# Side-chain swaps in a nanobody against a Niastella DUF6968 protein

The target was a DUF6968 domain-containing protein from Niastella, possibly a single domain of it. Its site combined a helix with a nearby loop and the strand residues flanking that loop.

Target sequence: MRTYIAERTLYLKNADEEVKEVNLGIGQPYYREEGNWACPIQLIGLFENLSDVPGEDSFQALMLAQNLARTLLNALVEKGWSVYCFEDKEVDVDTLFKVGI

Starting nanobody, 126 residues: QVQLQESGGGLVQAGGSLRLSCAASGNISSIFAMGWYRQAPGKERELVASIISQGIAIYADSVKGRFTISRDNAKNTVYLQMNSLKPEDTAVYYCAAVQDVLEWINIYDPDTVPYWGQGTQVTVSS

Predicted starting complex, target first:
Amino acid sequence: MRTYIAERTLYLKNADEEVKEVNLGIGQPYYREEGNWACPIQLIGLFENLSDVPGEDSFQALMLAQNLARTLLNALVEKGWSVYCFEDKEVDVDTLFKVGI
Amino acid sequence: QVQLQESGGGLVQAGGSLRLSCAASGNISSIFAMGWYRQAPGKERELVASIISQGIAIYADSVKGRFTISRDNAKNTVYLQMNSLKPEDTAVYYCAAVQDVLEWINIYDPDTVPYWGQGTQVTVSS
Repeated sequence: MRTYIAERTLYLKNADEEVKEVNLGIGQPYYREEGNWACPIQLIGLFENLSDVPGEDSFQALMLAQNLARTLLNALVEKGWSVYCFEDKEVDVDTLFKVGI
Repeated sequence: QVQLQESGGGLVQAGGSLRLSCAASGNISSIFAMGWYRQAPGKERELVASIISQGIAIYADSVKGRFTISRDNAKNTVYLQMNSLKPEDTAVYYCAAVQDVLEWINIYDPDTVPYWGQGTQVTVSS
């Protein structure tokens, strides 16, 4: 089992008003014997066993993992889904991944 | 429309390796993910692996650690490297493409897949 350094629960409402609980997790970047880095990511409730995100260094791997999560969530929003941090507090996906306003 | 051209199937001894290729052509911009399914005689078609353009993949539990899916975005081609092959890996392997994230969320259900290749036979002898 991977150790995740950041986790949060999201609630996703699909176009049919069905709500999915999704656990977003970002793991600690690690060096691989192949000579590059990787960062674990999870979006449990949508996908099982996503492969770790590769990068040239730990910083890049971490940034790419966050960007993957943002990209997948935005793709769902484009299909009419909504993202909530709490039961009835809808959030903008890009704001969720930004630091500051 | 999307066309999928598979290659690389064949006969191999147990414990051996094989590499499948699948090139996509046509309306490439409509592809969200590409991957492989397999169907053994008398069984339902099942997911093997699927990959998006960012290089992130989903694997079936039965092949995890033995098979590796990869993608060459410039060639719109996906590859399936199959190592440590077992007789139970014997099947027709189908290249597949899905159009959006909704289809990819449901990737374990082959009924959601809009595009298929014609299939390539992989036979693993004991």

Numbering runs sequentially along each chain rather than by an antibody scheme. All structures and binding effects described here were computed, and none was measured in a laboratory.

Initially, the binder's CDR2 lay along the target loop around Ser51, while its CDR3 met target Phe47 and the helix. A script chose the swaps, and each design was compared with the reference, meaning the best design so far, beginning with the starting nanobody.

## 1. I56M/D100L

I56M/D100L likely disfavored complex formation by a wide margin. In CDR2, Ile56 had nestled against target Leu50, Val53 and Leu68, while Asp100 in CDR3 had formed a salt bridge with target Lys79. Leucine cannot make that bridge, and methionine is more flexible than isoleucine. The variant could not be placed reliably, however, so neither explanation could be checked.

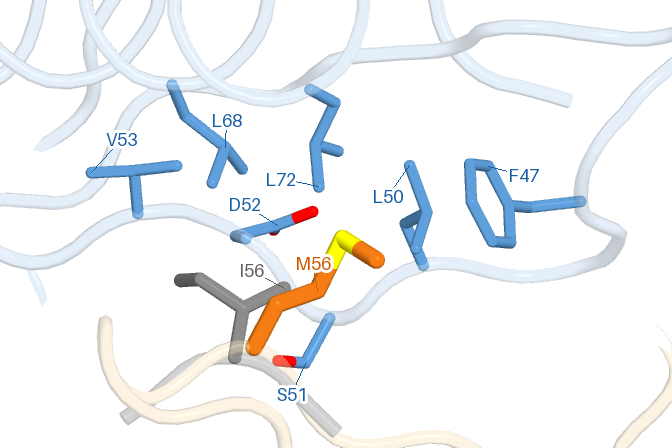
I56M overlaid on the reference pose, with the old side chain gray, the new one orange and target residues, including Leu50, Val53 and Leu68, blue. Here and below, any dashes link polar atoms that lie close in one sampled model; the discussion ignores those that don't recur across predictions.

## 2. V101I/N106D

The V101I/N106D variant was predicted to perform better against the target than the reference. In CDR3, Val101 had touched target Ala75 and Leu76, whereas the longer isoleucine covered Thr71, Leu72 and Ala75. Binder Asn106 had lacked a steady partner, but aspartate paired with target Lys79, and the bridge from binder Asp100 disappeared. Broader helix coverage, the relocated charge pair or both may have helped. This design became the reference.

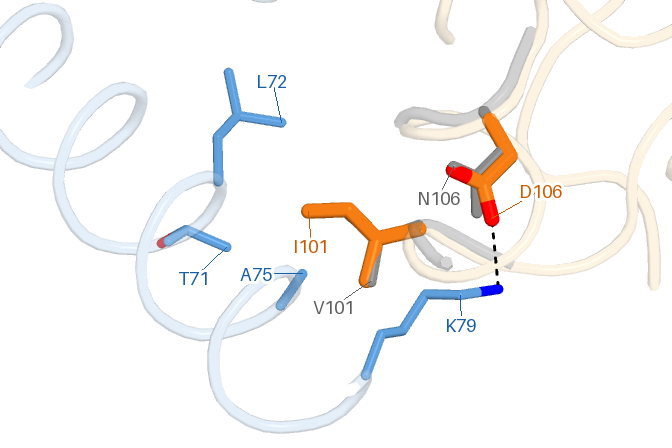
V101I/N106D near target Thr71, Leu72, Ala75 and Lys79, with the old binder overlaid on the new pose.

## 3. I107R/Y108V

Introducing I107R/Y108V gave a decline in predicted binding. At CDR3 position 107, arginine leaned on target Phe47, which isoleucine had only grazed. Binder Tyr108, however, had rested on that ring and hydrogen-bonded to the backbone of target Glu48. Valine, short and without a hydroxyl, did neither, a loss that plausibly outweighed the gain.

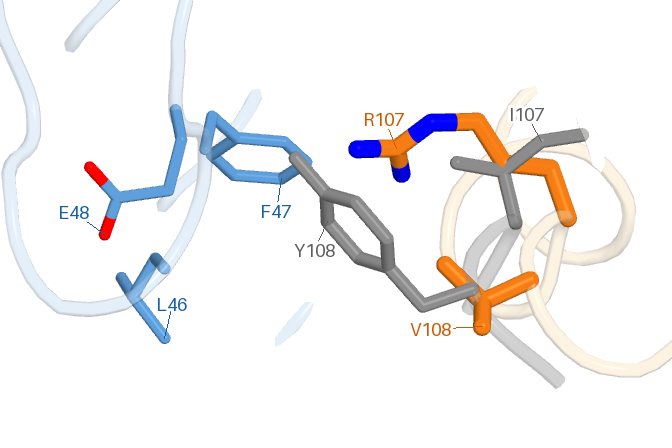
I107R/Y108V beside target Leu46, Phe47 and Glu48.

## 4. G55P/I107L

For the G55P/I107L variant, the computed strength of binding shrank. Proline at CDR2 position 55 skimmed target Ser51 just as glycine had, and binder Leu107 lost isoleucine's faint contact with target Phe47. These small differences explained little. Proline may have constrained the loop, since contacts also shifted elsewhere: binder Lys64 left target Asn49, and binder Ile101 exchanged target Thr71 for Leu76.

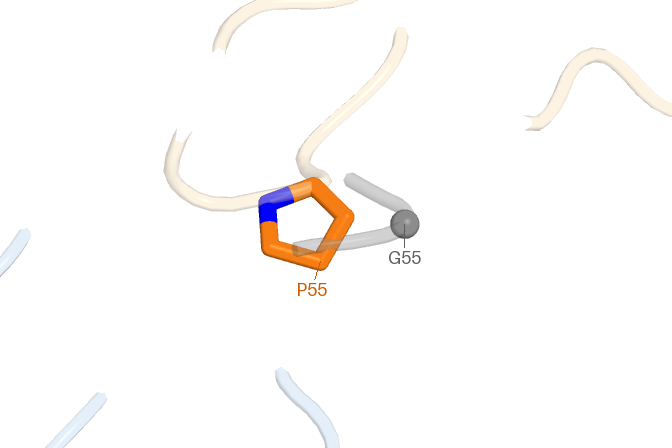
G55P, with no target residue near enough to be drawn.

## 5. G55Q/Y108H

According to the structural model, G55Q/Y108H decreased binding to the target. Binder Gln55 went beyond glycine, touching target Pro54 and hydrogen-bonding through its backbone to Ser51. Binder His108 kept neither of tyrosine's contacts with target Phe47 and Glu48. Its shorter reach may have been responsible, although giving up glycine's backbone freedom could also have carried a cost.

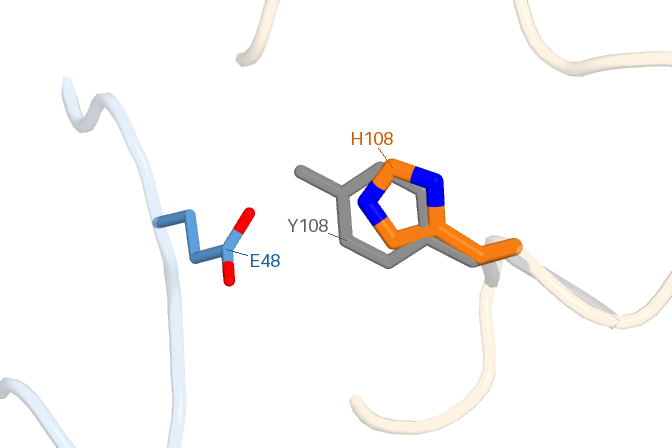
Y108H near target Glu48, with the old binder overlaid on the new pose.

## 6. L102R/Y108R

What L102R/Y108R produced was weaker predicted binding. In CDR3, Leu102 had lain across target Ala75, Glu78 and Lys79, with its backbone hydrogen-bonded to Lys79. Arginine gained a salt bridge to Glu78 but lost Ala75 and the hydrogen bond. Binder Arg108 only brushed target Glu48, despite their opposite charges. Exposed charge pairs compete with water, and the new one apparently did not repay the lost contacts.

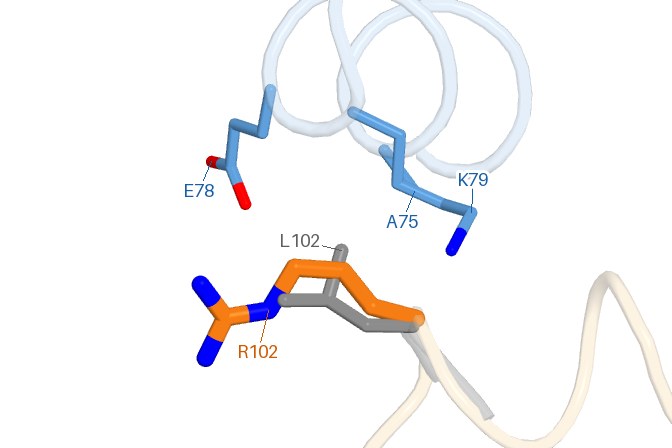
L102R against target Ala75, Glu78 and Lys79.

## 7. I56N/I101Y

I56N/I101Y likely disfavored complex formation. Binder Asn56 kept isoleucine's contacts with target Val53 and Leu68 and added hydrogen bonds to the backbone of Ser51 and Asp52. Binder Tyr101 reached target Leu68 but gave up Ala75. The contacts alone did not explain the decline, though shedding water from an amide beside hydrophobic residues can cost more than its new bonds return.

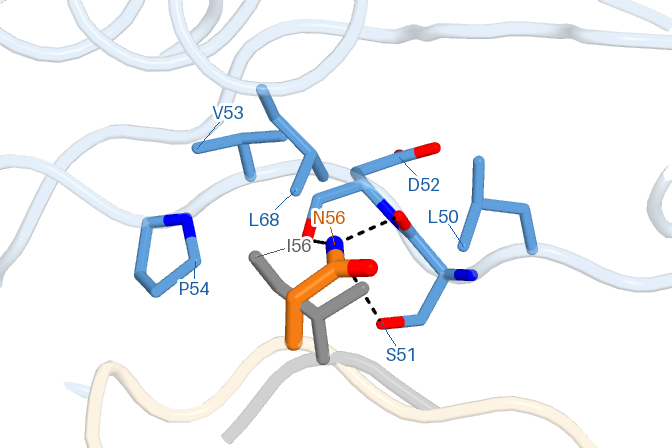
I56N among target Ser51, Asp52, Val53 and Leu68.

## 8. I56W/I58N

In the model, the I56W/I58N variant performed worse against the target than the reference. Binder Trp56 reached much further than isoleucine, meeting target Ile41, Leu43, Leu50, Leu68, Ala69 and Leu72. At CDR2 position 58, asparagine kept target Phe47 but traded Leu50 for a hydrogen bond to the backbone of Asn49. CDR3 also lost contacts with target Thr71, Ala75 and Glu78, suggesting that the bulky ring may have been accommodated at its expense.

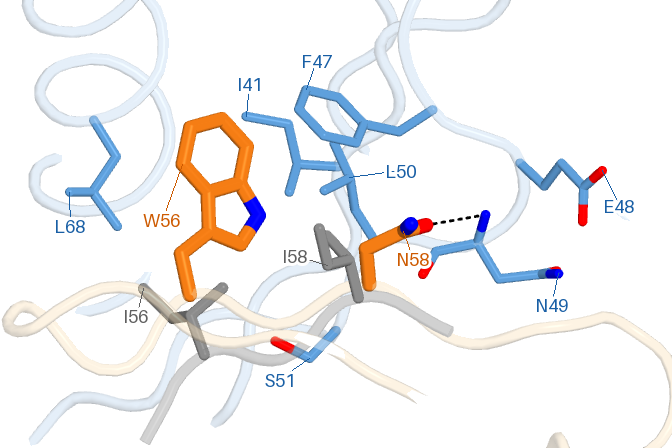
I56W/I58N among target Ile41, Phe47, Asn49, Leu50 and Leu68.

## 9. L102G/I105V

Introducing L102G/I105V brought essentially no shift in expected binding. Binder Gly102 lost leucine's side-chain contacts but kept the backbone hydrogen bond to target Lys79. In CDR3, Val105 retained isoleucine's contacts with target Phe47, Leu76 and Lys79, losing Ala75. The side chain at 102 therefore seemed dispensable, unless the swaps offset each other. The reference stayed unchanged.

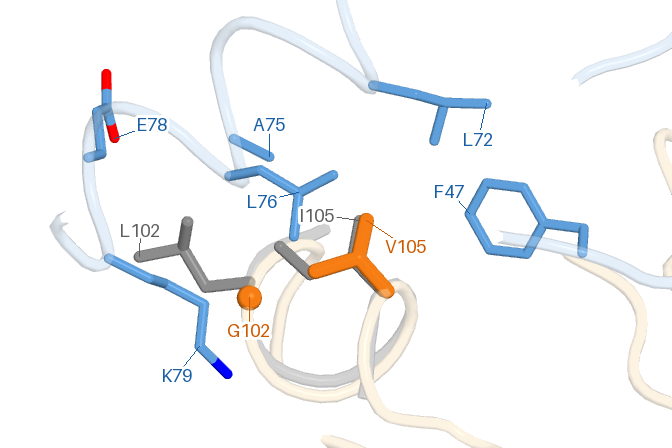
L102G/I105V beside target Phe47, Ala75, Leu76, Glu78 and Lys79.

## 10. A57S/Y108I

For the A57S/Y108I variant, the predicted strength of binding shrank sharply. In CDR2, Ser57 preserved alanine's backbone bonding to target Ser51 and added a side-chain hydrogen bond. Binder Ile108 lost tyrosine's hold on target Phe47 and Glu48. Removing that tyrosine had again accompanied a decline, but the contacts did not explain why this one was so large.

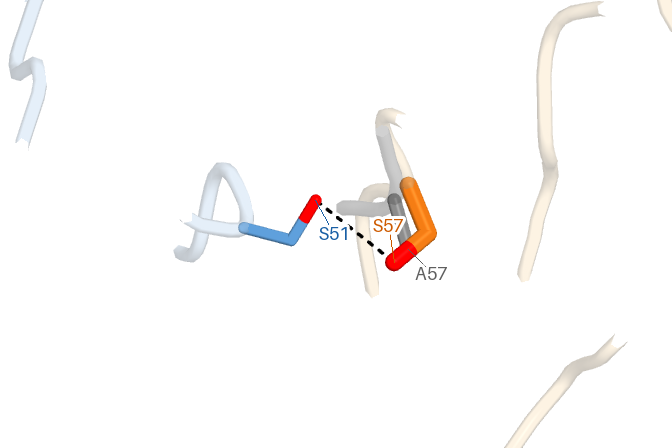
A57S next to target Ser51.

## 11. A57L/I105N

According to the model, A57L/I105N greatly decreased binding to the target, and no dependable pose emerged. Binder Ala57 had held target Ser51 through its backbone, where a larger side chain might have interfered. Binder Ile105 had sat among target Phe47, Ala75, Leu76 and Lys79, a largely nonpolar setting that probably suited asparagine poorly.

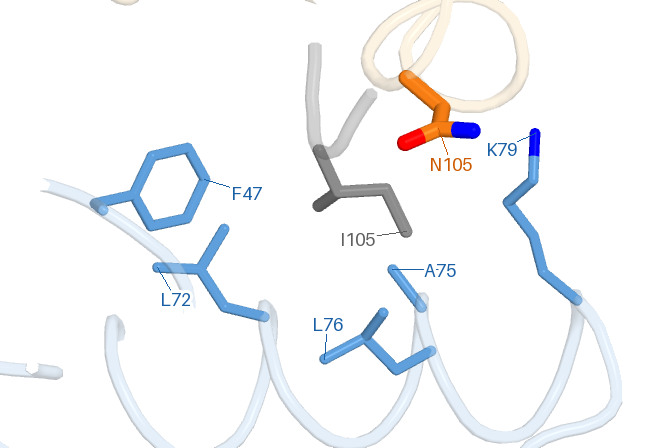
I105N overlaid on the reference pose, near target Phe47, Ala75 and Leu76.

## 12. A57M/I105Q

What A57M/I105Q produced was far weaker computed binding, again without a trustworthy placement. Longer, more flexible side chains did not rescue the combination of bulk beside target Ser51 and an amide between target Phe47 and the helix. Because binder positions 57 and 105 changed together both times, their effects could not be separated.

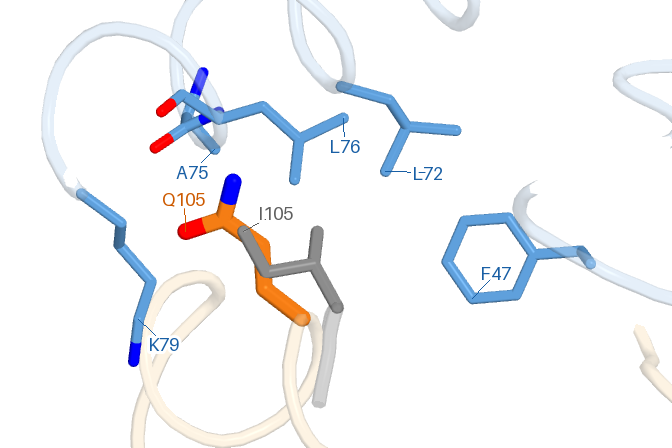
I105Q overlaid on the reference pose, near target Phe47, Ala75 and Leu76.

## 13. I56H/L102S

I56H/L102S likely disfavored complex formation strongly. Binder His56 kept target Leu68, exchanged Val53 for Leu50 and hydrogen-bonded to the backbone of Ser51. Binder Ser102 lost leucine's hold on the helix, only skimming target Lys79 and Trp81. The pose shifted, and binder Tyr59 and Asp61 lost their hydrogen bonds to target Asn49. Since glycine had been tolerated at 102, histidine was a plausible culprit, though serine was not cleared.

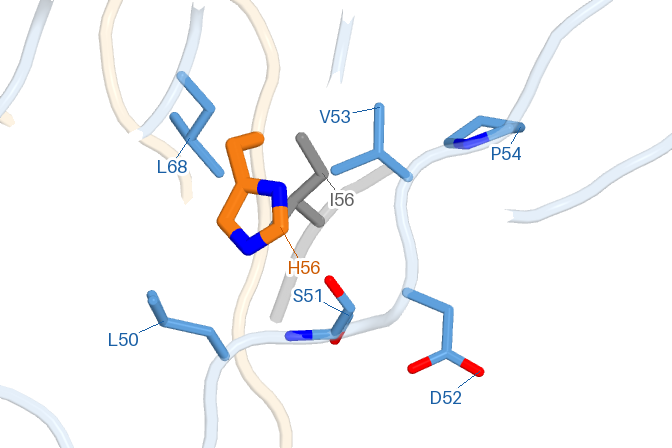
I56H among target Leu50, Ser51, Val53 and Leu68.

## 14. I58Y/Y59A

The I58Y/Y59A variant was predicted to perform far worse against the target than the reference, and its position remained uncertain. In CDR2, Ile58 had fitted against target Phe47 and Leu50, while Tyr59 had bonded to target Asn49 through its backbone. Alanine could in principle keep that bond, so crowding at 58 or lost support for the binder's own fold seemed possible causes.

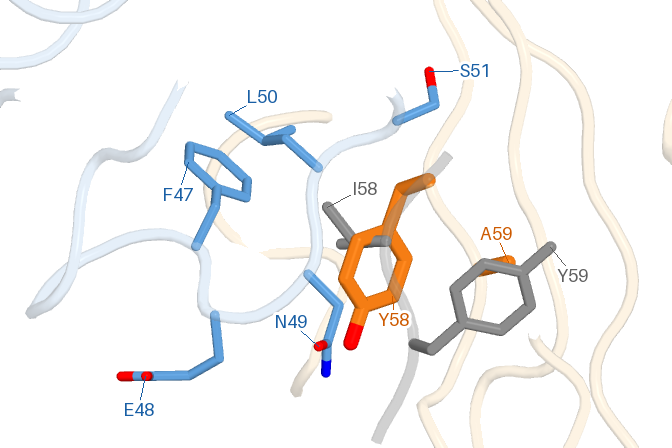
I58Y/Y59A along target Phe47, Glu48, Asn49 and Leu50.

## 15. I58L/D111S

Introducing I58L/D111S gave an improvement in predicted binding. Binder Leu58 kept isoleucine's contacts with target Phe47 and Leu50 and added Asn49. Leucine is the same size but branches further from the backbone, which may have matched the loop better. Neither aspartate nor serine at CDR3 position 111 held the target steadily, although removing the charge could have acted indirectly. Both swaps entered the reference.

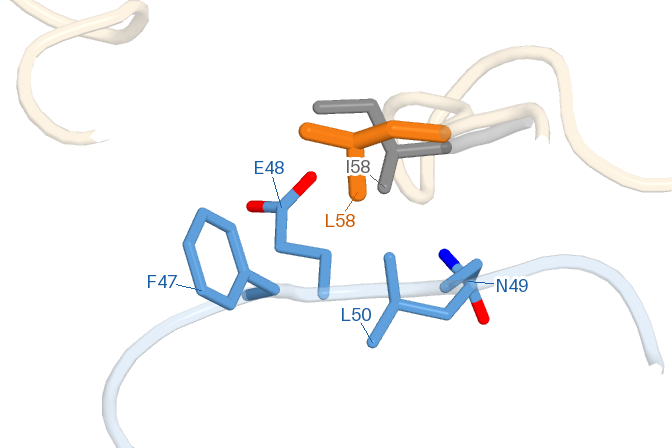
I58L against target Phe47, Asn49 and Leu50.

## 16. I56L/I105V

For the I56L/I105V variant, the modelled strength of binding grew. Binder Leu56 kept target Leu68 and exchanged Val53 for Leu50, while binder Val105 kept target Phe47, Ala75 and Leu76 but released Lys79. Elsewhere, binder Ile52 gained target Leu68, and an unfavorable approach between binder Asp61 and target Glu48 disappeared. These aliphatic swaps may have let the surfaces settle together better, though neither was tested alone. This design became the reference.

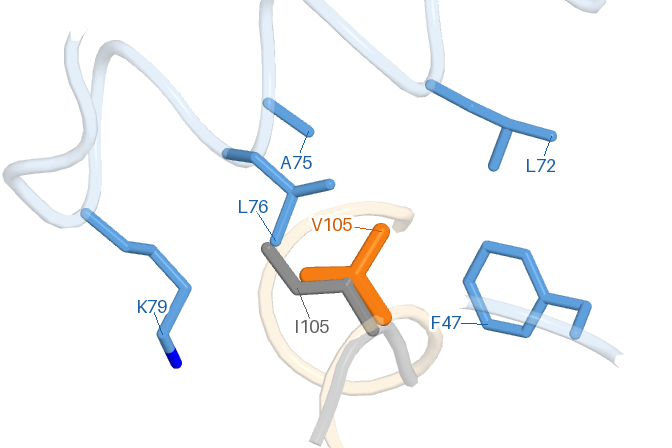
I105V among target Phe47, Ala75, Leu76 and Lys79.

## 17. Q54S/L58A

According to the structural model, Q54S/L58A markedly decreased binding to the target. In CDR2, Gln54 had only grazed target Pro54 and Leu68, and serine still grazed Pro54. Binder Ala58 retained just a trace of leucine's contacts with target Phe47, Asn49 and Leu50, and binder Val105 also lost Phe47. A gap in this hydrophobic cluster was the likelier cause.

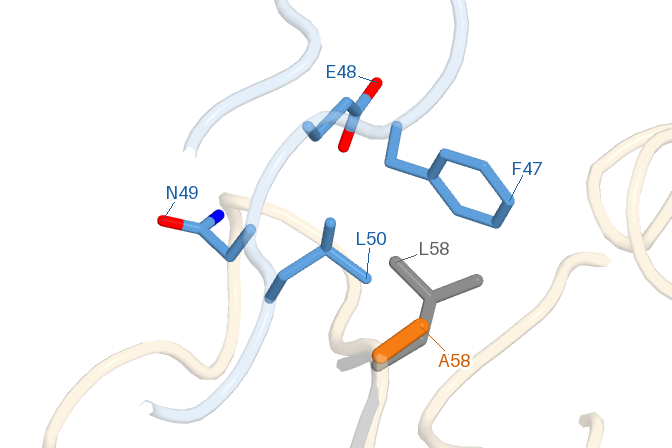
L58A facing target Phe47, Asn49 and Leu50.

## What this target wants from a binder

The best design overall was design 16, carrying I56L/I58L/V101I/I105V/N106D/D111S. Its predicted binding was far better than the starting nanobody's, and its interface was modelled with confidence.

Final sequence: QVQLQESGGGLVQAGGSLRLSCAASGNISSIFAMGWYRQAPGKERELVASIISQGLALYADSVKGRFTISRDNAKNTVYLQMNSLKPEDTAVYYCAAVQDILEWVDIYDPSTVPYWGQGTQVTVSS

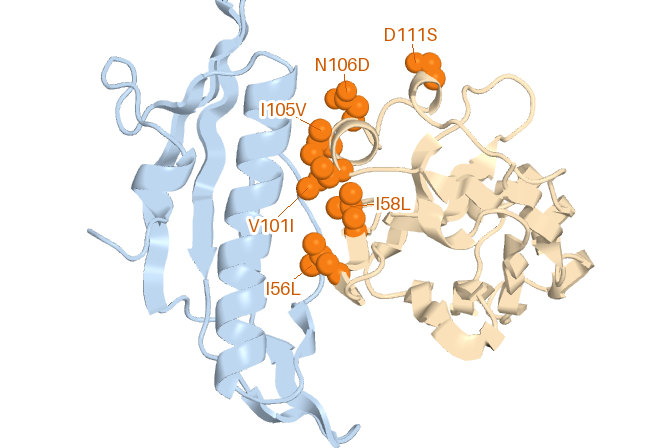
The final complex, with the target pale blue, the binder pale orange and side chains that differ from the start as orange spheres.

Because swaps came in pairs, preferences at single positions remain inferences. In CDR2, the predictions favored leucine at 56 against target Leu50 and Leu68, and leucine at 58 against Phe47, Asn49 and Leu50. They favored keeping binder Ala57 and Tyr59, whose backbones bonded to target Ser51 and Asn49, with framework Asp61 and Lys64 also holding Asn49.

In CDR3, the predictions favored isoleucine at 101 on the helix, Trp104 against target Phe47 and Leu72, and valine or isoleucine at 105 between Phe47 and the helix. Aspartate suited 106, opposite target Lys79, and tyrosine suited 108, where it bonded to the backbone of target Glu48. The side chain at binder position 102 appeared less essential.

The predictions argued against polar or aromatic residues, or methionine, at binder position 56, and against alanine, asparagine or tyrosine at 58. They also disfavored amides at 105 and replacing binder Gly55, Ala57 or Tyr108. Extra hydrogen bonds or bulk repeatedly failed to rescue a design, and the favored binder combined well-fitted aliphatic side chains with backbone bonding along the loop and a charge pair on the helix.